# Substitutions in a nanobody directed at an Acinetobacter CdiI protein

The target was a CdiI immunity protein domain-containing protein from Acinetobacter.

Target sequence: MNNDQVPTISEWGEIDKFDYDLQYAFDKYIDKSIDDMVEMLRSSLMERAFELQYMPDKVFNYYILGLKNILK

Starting nanobody, numbered sequentially along the chain: DVQLVESGGGLVQPGGSLRLSCAASGDISGVLGVGWYRQAPGKQRELVATILSDGGTNYADSVKGRFTISRDNAKNTVYLQMNSLRPEDTAVYYCNALVLVGGPGLPFYWGQGTLVTVSS

This is the structural model for those sequences.
């Protein structure tokens, strides 16, 4: 997975200020590559899965496919 | 769907050992990881140990060196070996599977729980 494909702000889209779960995921993951997040994801995947589920589809697919590839 | 069945709980004296089993069935092809959680009366459920699809493991600090998570792929079963048990390990133990399905969501599947009581 190439770090140049890190999801952009436009791919995150507009975040409703009352969508606290999406805002939390955005704040944590914005501008972070799968390589930046891999250690946290491996060590705490069961807790992080909720954050992944709230992401827009393109952002979700970036992290989940990167993680799946690292775990194979 | 994935079904998880825990077994192996019971009453044991401090310092003793138990091995818990989490047998998985159904469509398990997308399992990314399995975790053991525990919940003591009046407390929130806490993660105890995880094993990922690549075999990587992680443990809560309170159980490192005493508990070992492992997997038997032929039996689709994840184990938690619990050694040097203490009264504070008393809890209902749950296994949980994180499964990648087609599309965007990641569902969790939970077992029914198995009670471990550590008492003299």
């Amino acid at each position: 997975m190439n770090n140049d494909q890190v999801p952009t702000i436009s791919e995150w889209g507009e975040i409703d200020k009352f969508d606290y779960d999406l805002q939390y995921a955005f704040d944590k993951y914005i501008d972070k590559s799968i390589d930046d997040m891999v250690e946290m994801l491996r060590s705490s995947l069961m807790e992080r899965a909720f954050e992944l589920q709230y992401m827009p589809d393109k952002v979700f697919n970036y992290y989940i496919l990167g993680l799946k590839n690292i775990l194979k | 769907d994935v079904q998880l069945v825990e077994s192996g709980g019971g009453l044991v004296q401090p310092g003793g050992s138990l091995r818990l089993s989490c047998a998985a069935s159904g469509d398990i092809s997308g399992v990314l990881g399995v975790g053991w959680y525990r919940q003591a009366p009046g407390k929130q459920r806490e993660l105890v140990a995880t094993i990922l699809s690549d075999g990587g493991t992680n443990y809560a600090d309170s159980v490192k060196g005493r508990f070992t998570i492992s997997r038997d792929n032929a039996k689709n079963t994840v184990y938690l070996q619990m050694n040097s048990l203490r009264p504070e390990d008393t809890a209902v133990y749950y296994c949980n599977a994180l499964v990648l399905v087609g599309g965007p969501g990641l569902p969790f599947y939970w077992g029914q729980g198995t009670l471990v009581t550590v008492s003299s």

All structures and effects on binding described here were computed by a prediction model, and none was measured at the bench.

## L52->W

The substitution L52->W, in CDR2 of the binder, was predicted to be harmful. The leucine had rested against target R42, L45 and L71, whereas the tryptophan variant could not be placed reliably on the target. The large, rigid indole may have overfilled the site. The starting design remained the parent sequence.

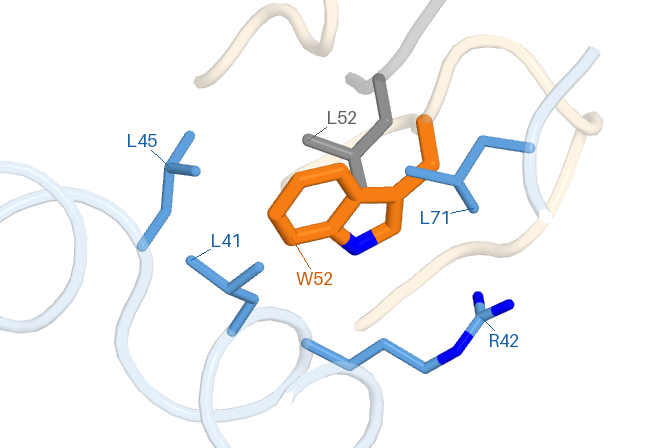
Binder L52->W near target L41, R42, L45 and L71, with the old side chain gray, the new one orange and target residues blue. In every panel, a dashed line is a polar contact in that particular model; the text goes by what most predictions agree on, which may be fewer bonds.

## S53->F

At the next CDR2 position, S53->F was also predicted to be harmful and was discarded. The serine had only grazed target L71. Although phenylalanine can pair well with leucine, this variant had no dependable binding geometry, perhaps because the ring lacked room.

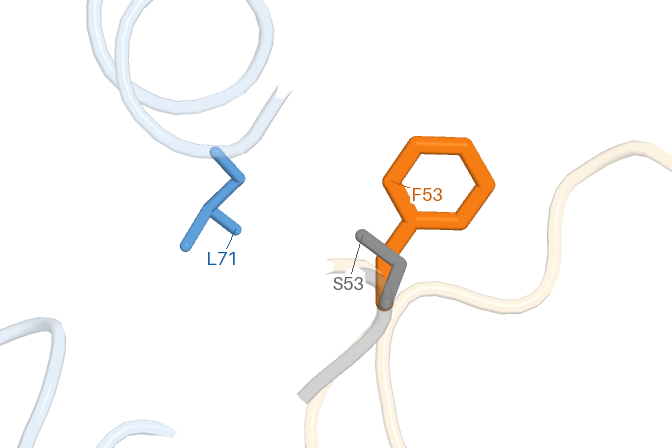
Binder S53->F beside target L71.

## A97->G

The prediction for A97->G, at the start of CDR3, was harmful, so alanine stayed. It had made no persistent contact with the target, and contacts therefore did not explain why the variant's placement became uncertain. Glycine may have loosened the base of the loop.

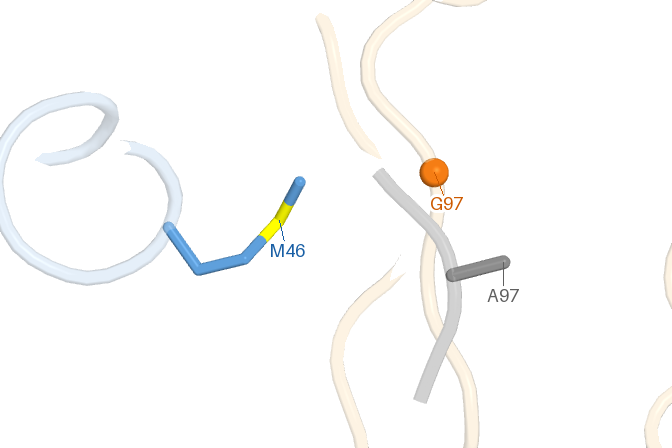
Binder A97->G with target M46.

## L52->Q

Glutamine at binder position 52 was predicted to be harmful and was not kept. No trustworthy complex emerged in place of the leucine's contacts with target R42, L45 and L71. Together with the tryptophan result, this suggested a site that required both nonpolar character and moderate size.

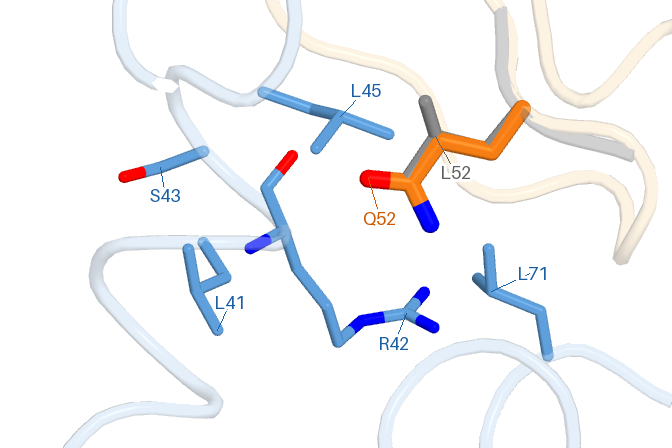
Binder L52->Q, overlaid on the parent's pose, near target R42, L45 and L71.

## G35->R

In CDR1, G35->R was predicted to be harmful, leaving the parent sequence unchanged. The glycine had been in marginal contact with target M46, and the arginine variant did not settle convincingly on the target. Plausibly, a long side chain intruded on space that the methionine needed.

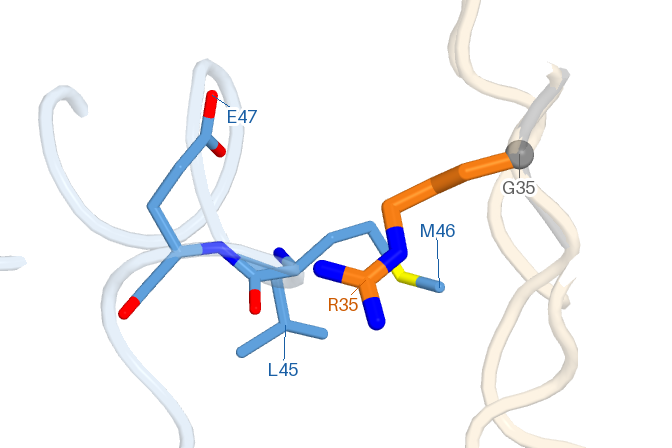
Binder G35->R, overlaid on the parent's pose, near target L45, M46 and E47.

## T50->L

The CDR2 substitution T50->L was rejected after being predicted to be harmful. Threonine had lightly touched target M46. Leucine offered more hydrophobic surface, yet the modelled binding mode became unreliable, which again hinted at limited room around that methionine.

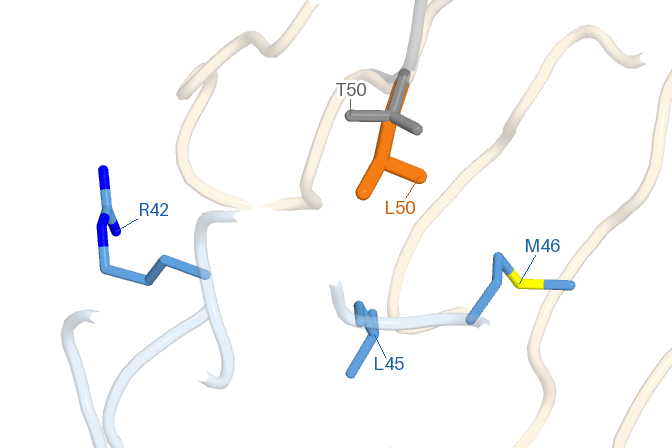
Binder T50->L near target R42, L45 and M46.

## G105->S

Within CDR3, G105->S was predicted to be helpful, and the variant became the parent sequence. Glycine and serine both merely brushed target Q53 and F60, so the contacts did not account for the gain. Serine allows fewer backbone conformations and may have steadied the loop.

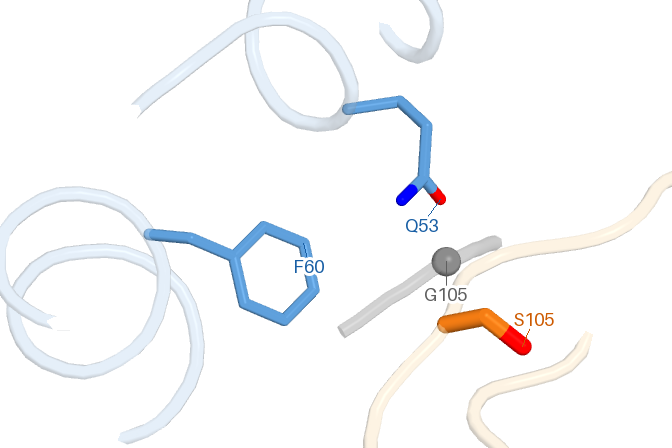
Binder G105->S beside target Q53 and F60.

## P104->R

The neighboring substitution P104->R was predicted to be helpful too. Proline had simply leaned on target F60. Arginine preserved that contact, formed a salt bridge with target D57, and hydrogen-bonded to the backbone of target Q53 and M55. Its hydrocarbon stem suited the aromatic ring, while its charged tip could reach several oxygen atoms. These additions apparently outweighed a lost contact between binder L106 and target I64. R104 joined S105 in the parent sequence.

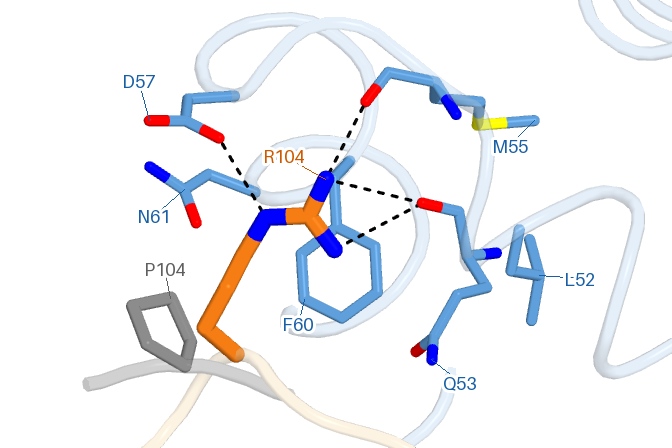
Binder P104->R near target Q53, M55, D57 and F60.

## L100->V

Shortening a CDR3 side chain with L100->V was predicted to be harmful. In the parent sequence, leucine spanned target F60, I64 and K68, but valine reached only K68. Elsewhere, binder L106 regained target I64, while binder F108 lost target F50. Valine was probably too short to cover this stretch of helix, and leucine was retained.

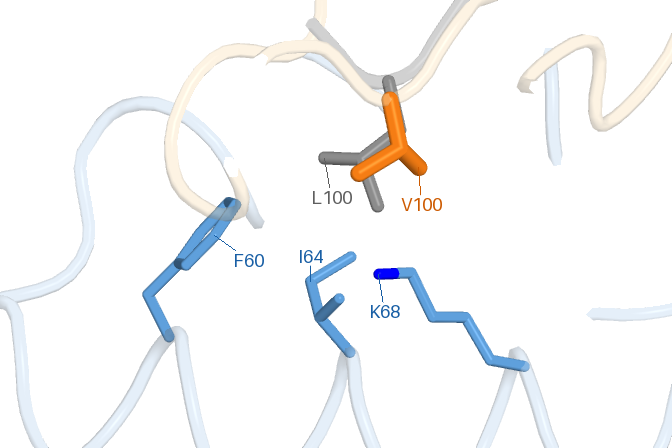
Binder L100->V near target F60, I64 and K68.

## F108->H

Further along CDR3, F108->H was predicted to be helpful. Phenylalanine had lain against target M46, A49 and F50. Histidine kept only M46 of these, but added a hydrogen bond to that residue's backbone. A smaller ring with a well-placed polar atom seemed to be worth more here than broad hydrophobic contact. The parent sequence now carried R104, S105 and H108.

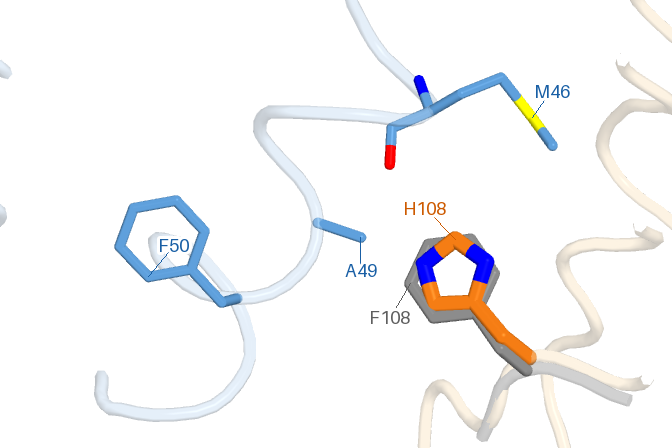
Binder F108->H near target M46, A49 and F50.

## L106->A

Trimming CDR3 with L106->A was predicted to be very harmful and was not adopted. Leucine had nestled among target L52, F60 and I64, with its backbone hydrogen-bonded to target Q53. Alanine held no lasting contact.

The effects spread across the interface. Binder L32 moved from target L71 to K68, binder L98 lost target A49, and binder H108 lost its hydrogen bond to target M46, although binder R104 gained contact with target M55. Such rearrangement suggested that L106 anchored the whole binding mode.

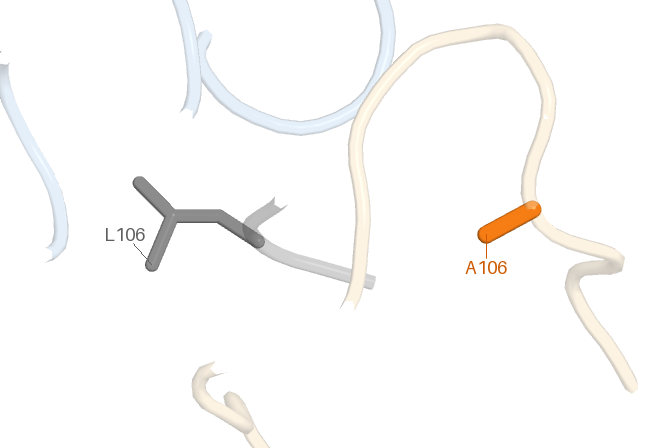
Binder L106->A, with the parent overlaid on the variant's pose and no target residue close enough to draw.

## V34->W

In CDR1, V34->W was predicted to be harmless, performing about as well as the parent sequence. Both residues only skimmed target M46, so the added bulk probably pointed away from the interface. With no clear gain, valine was kept.

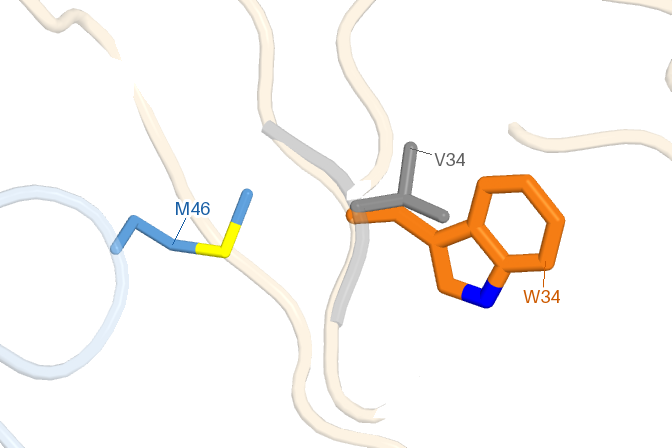
Binder V34->W beside target M46.

## R104->Q

Exchanging the CDR3 arginine through R104->Q was predicted to be strongly harmful. The salt bridge to target D57 and the hydrogen bonds to the backbone of target Q53 and M55 disappeared, leaving faint contact with target F60. Since proline had also fared worse than arginine, the site appeared to reward reach and positive charge, which a neutral amide could not match. R104 stayed.

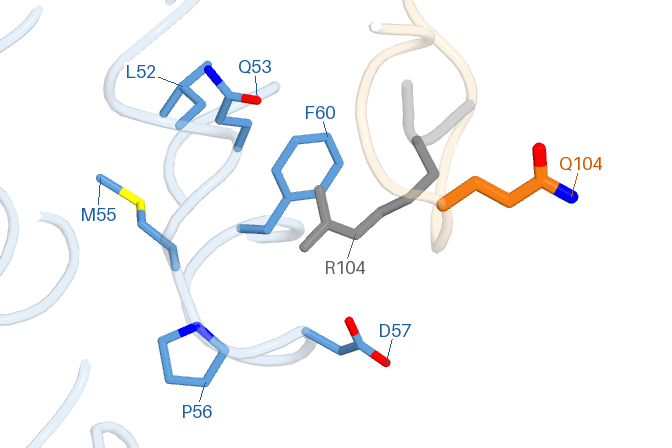
Binder R104->Q near target Q53, M55, D57 and F60.

## L32->N

A severely harmful effect was predicted for L32->N in CDR1, and it was set aside. Leucine had made a hydrophobic contact with target L71, while the asparagine variant yielded no credible arrangement of the two proteins. A small amide was presumably a poor partner for that nonpolar side chain.

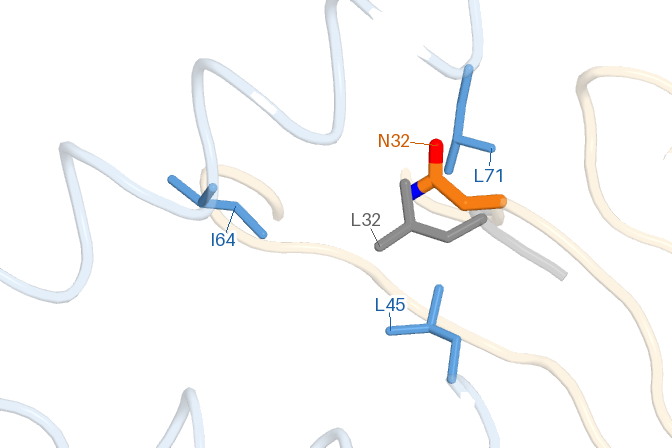
Binder L32->N, overlaid on the parent's pose, near target L45, I64 and L71.

## L32->Y

Tyrosine at the same binder position was likewise predicted to be very harmful. The leucine's contact with target L71 again gave way to an uncertain complex. As neither a small amide nor a large phenol was tolerated, a compact aliphatic shape seemed to matter, and L32 remained.

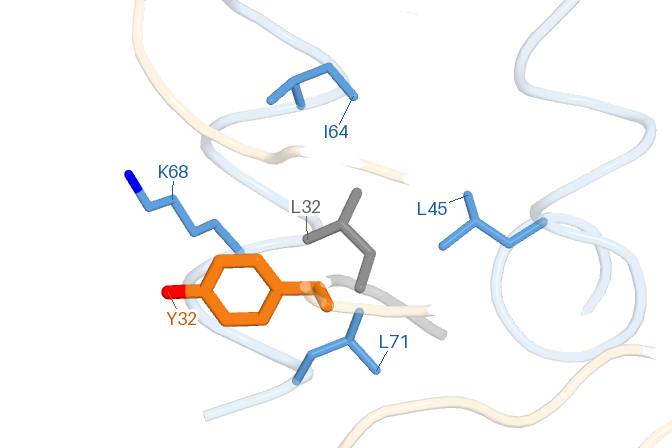
Binder L32->Y near target L45, I64, K68 and L71.

## G35->F

The CDR1 variant G35->F was dropped, as it was predicted to be highly harmful. Glycine had sat just within reach of target M46, and with phenylalanine the binder's position could not be established. Charged and hydrophobic replacements had now both fared poorly, pointing to size as the likely problem.

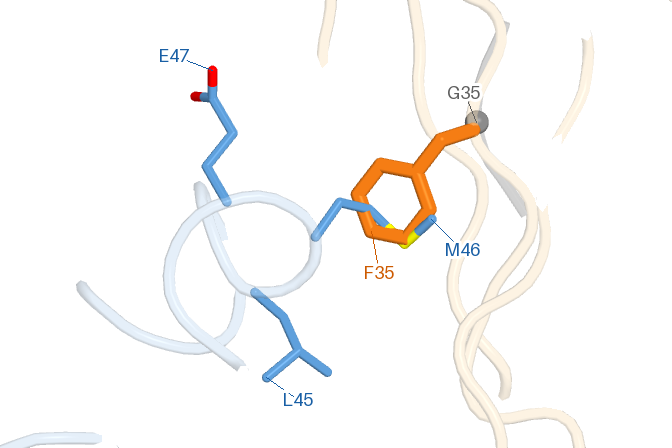
Binder G35->F, overlaid on the parent's pose, near target L45, M46 and E47.

## L106->F

Enlarging a CDR3 side chain with L106->F was predicted to be harmful, though less so than alanine there. Phenylalanine preserved the contacts with target L52, F60 and I64 and the backbone hydrogen bond to target Q53, and it also lay against target A49 and Q53. However, binder L100 lost target K68. The ring may have filled its own site at the cost of displacing part of the loop, and leucine was kept.

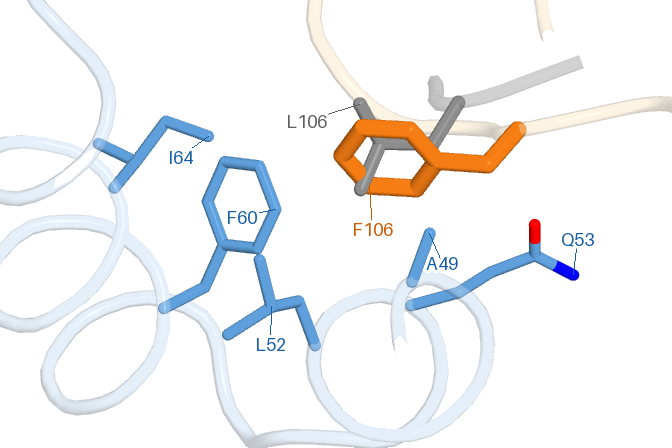
Binder L106->F near target A49, L52, Q53, F60 and I64.

## P104->R + G105->S + F108->H

The best design combined three CDR3 substitutions, P104->R + G105->S + F108->H. It was predicted to bind far better than the starting nanobody, and its interface was modelled with confidence.

Final sequence: DVQLVESGGGLVQPGGSLRLSCAASGDISGVLGVGWYRQAPGKQRELVATILSDGGTNYADSVKGRFTISRDNAKNTVYLQMNSLRPEDTAVYYCNALVLVGGRSLPHYWGQGTLVTVSS

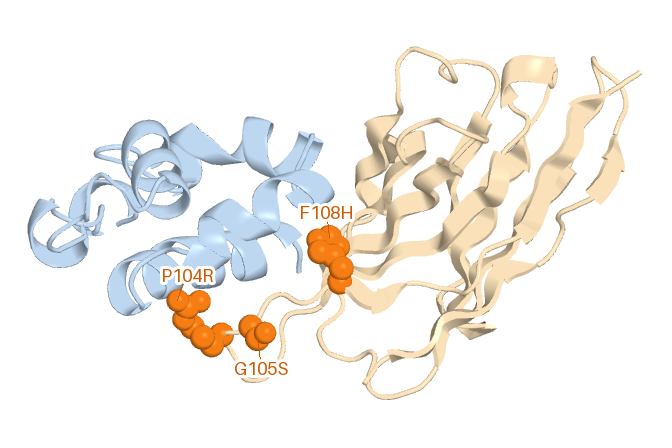
The whole final complex, with the target pale blue, the binder pale orange and the side chains that differ from the start as orange spheres.

## What this target wants from a binder

The predictions favored medium-sized aliphatic side chains against the target's helices. Binder L106 occupied the patch formed by target L52, F60 and I64, and binder L100 covered target I64 and K68. Binder L32 and L52 both met target L71, with the latter also reaching target R42 and L45. Leucine outperformed every alternative tried at these four positions. Binder L98 lay against target L45, M46 and A49, but was never varied.

Around this core, the predictions favored polar groups with specific partners: arginine at binder 104 for target D57 and the backbone of Q53 and M55, and histidine at binder 108 for the backbone of target M46. Serine was preferred to glycine at binder 105, for reasons the contacts did not reveal. Binder D54, also never varied, formed a salt bridge with target R42 and a backbone hydrogen bond with target L71.

The predictions disfavored shortening the four tested leucines, making L32 or L52 polar, or placing aromatic rings at binder 32, 52 or 106. They also argued against neutralizing binder R104, introducing glycine at binder 97, and adding bulk at binder 35, 50 or 53, where light contact with the target did not appear to mean spare room.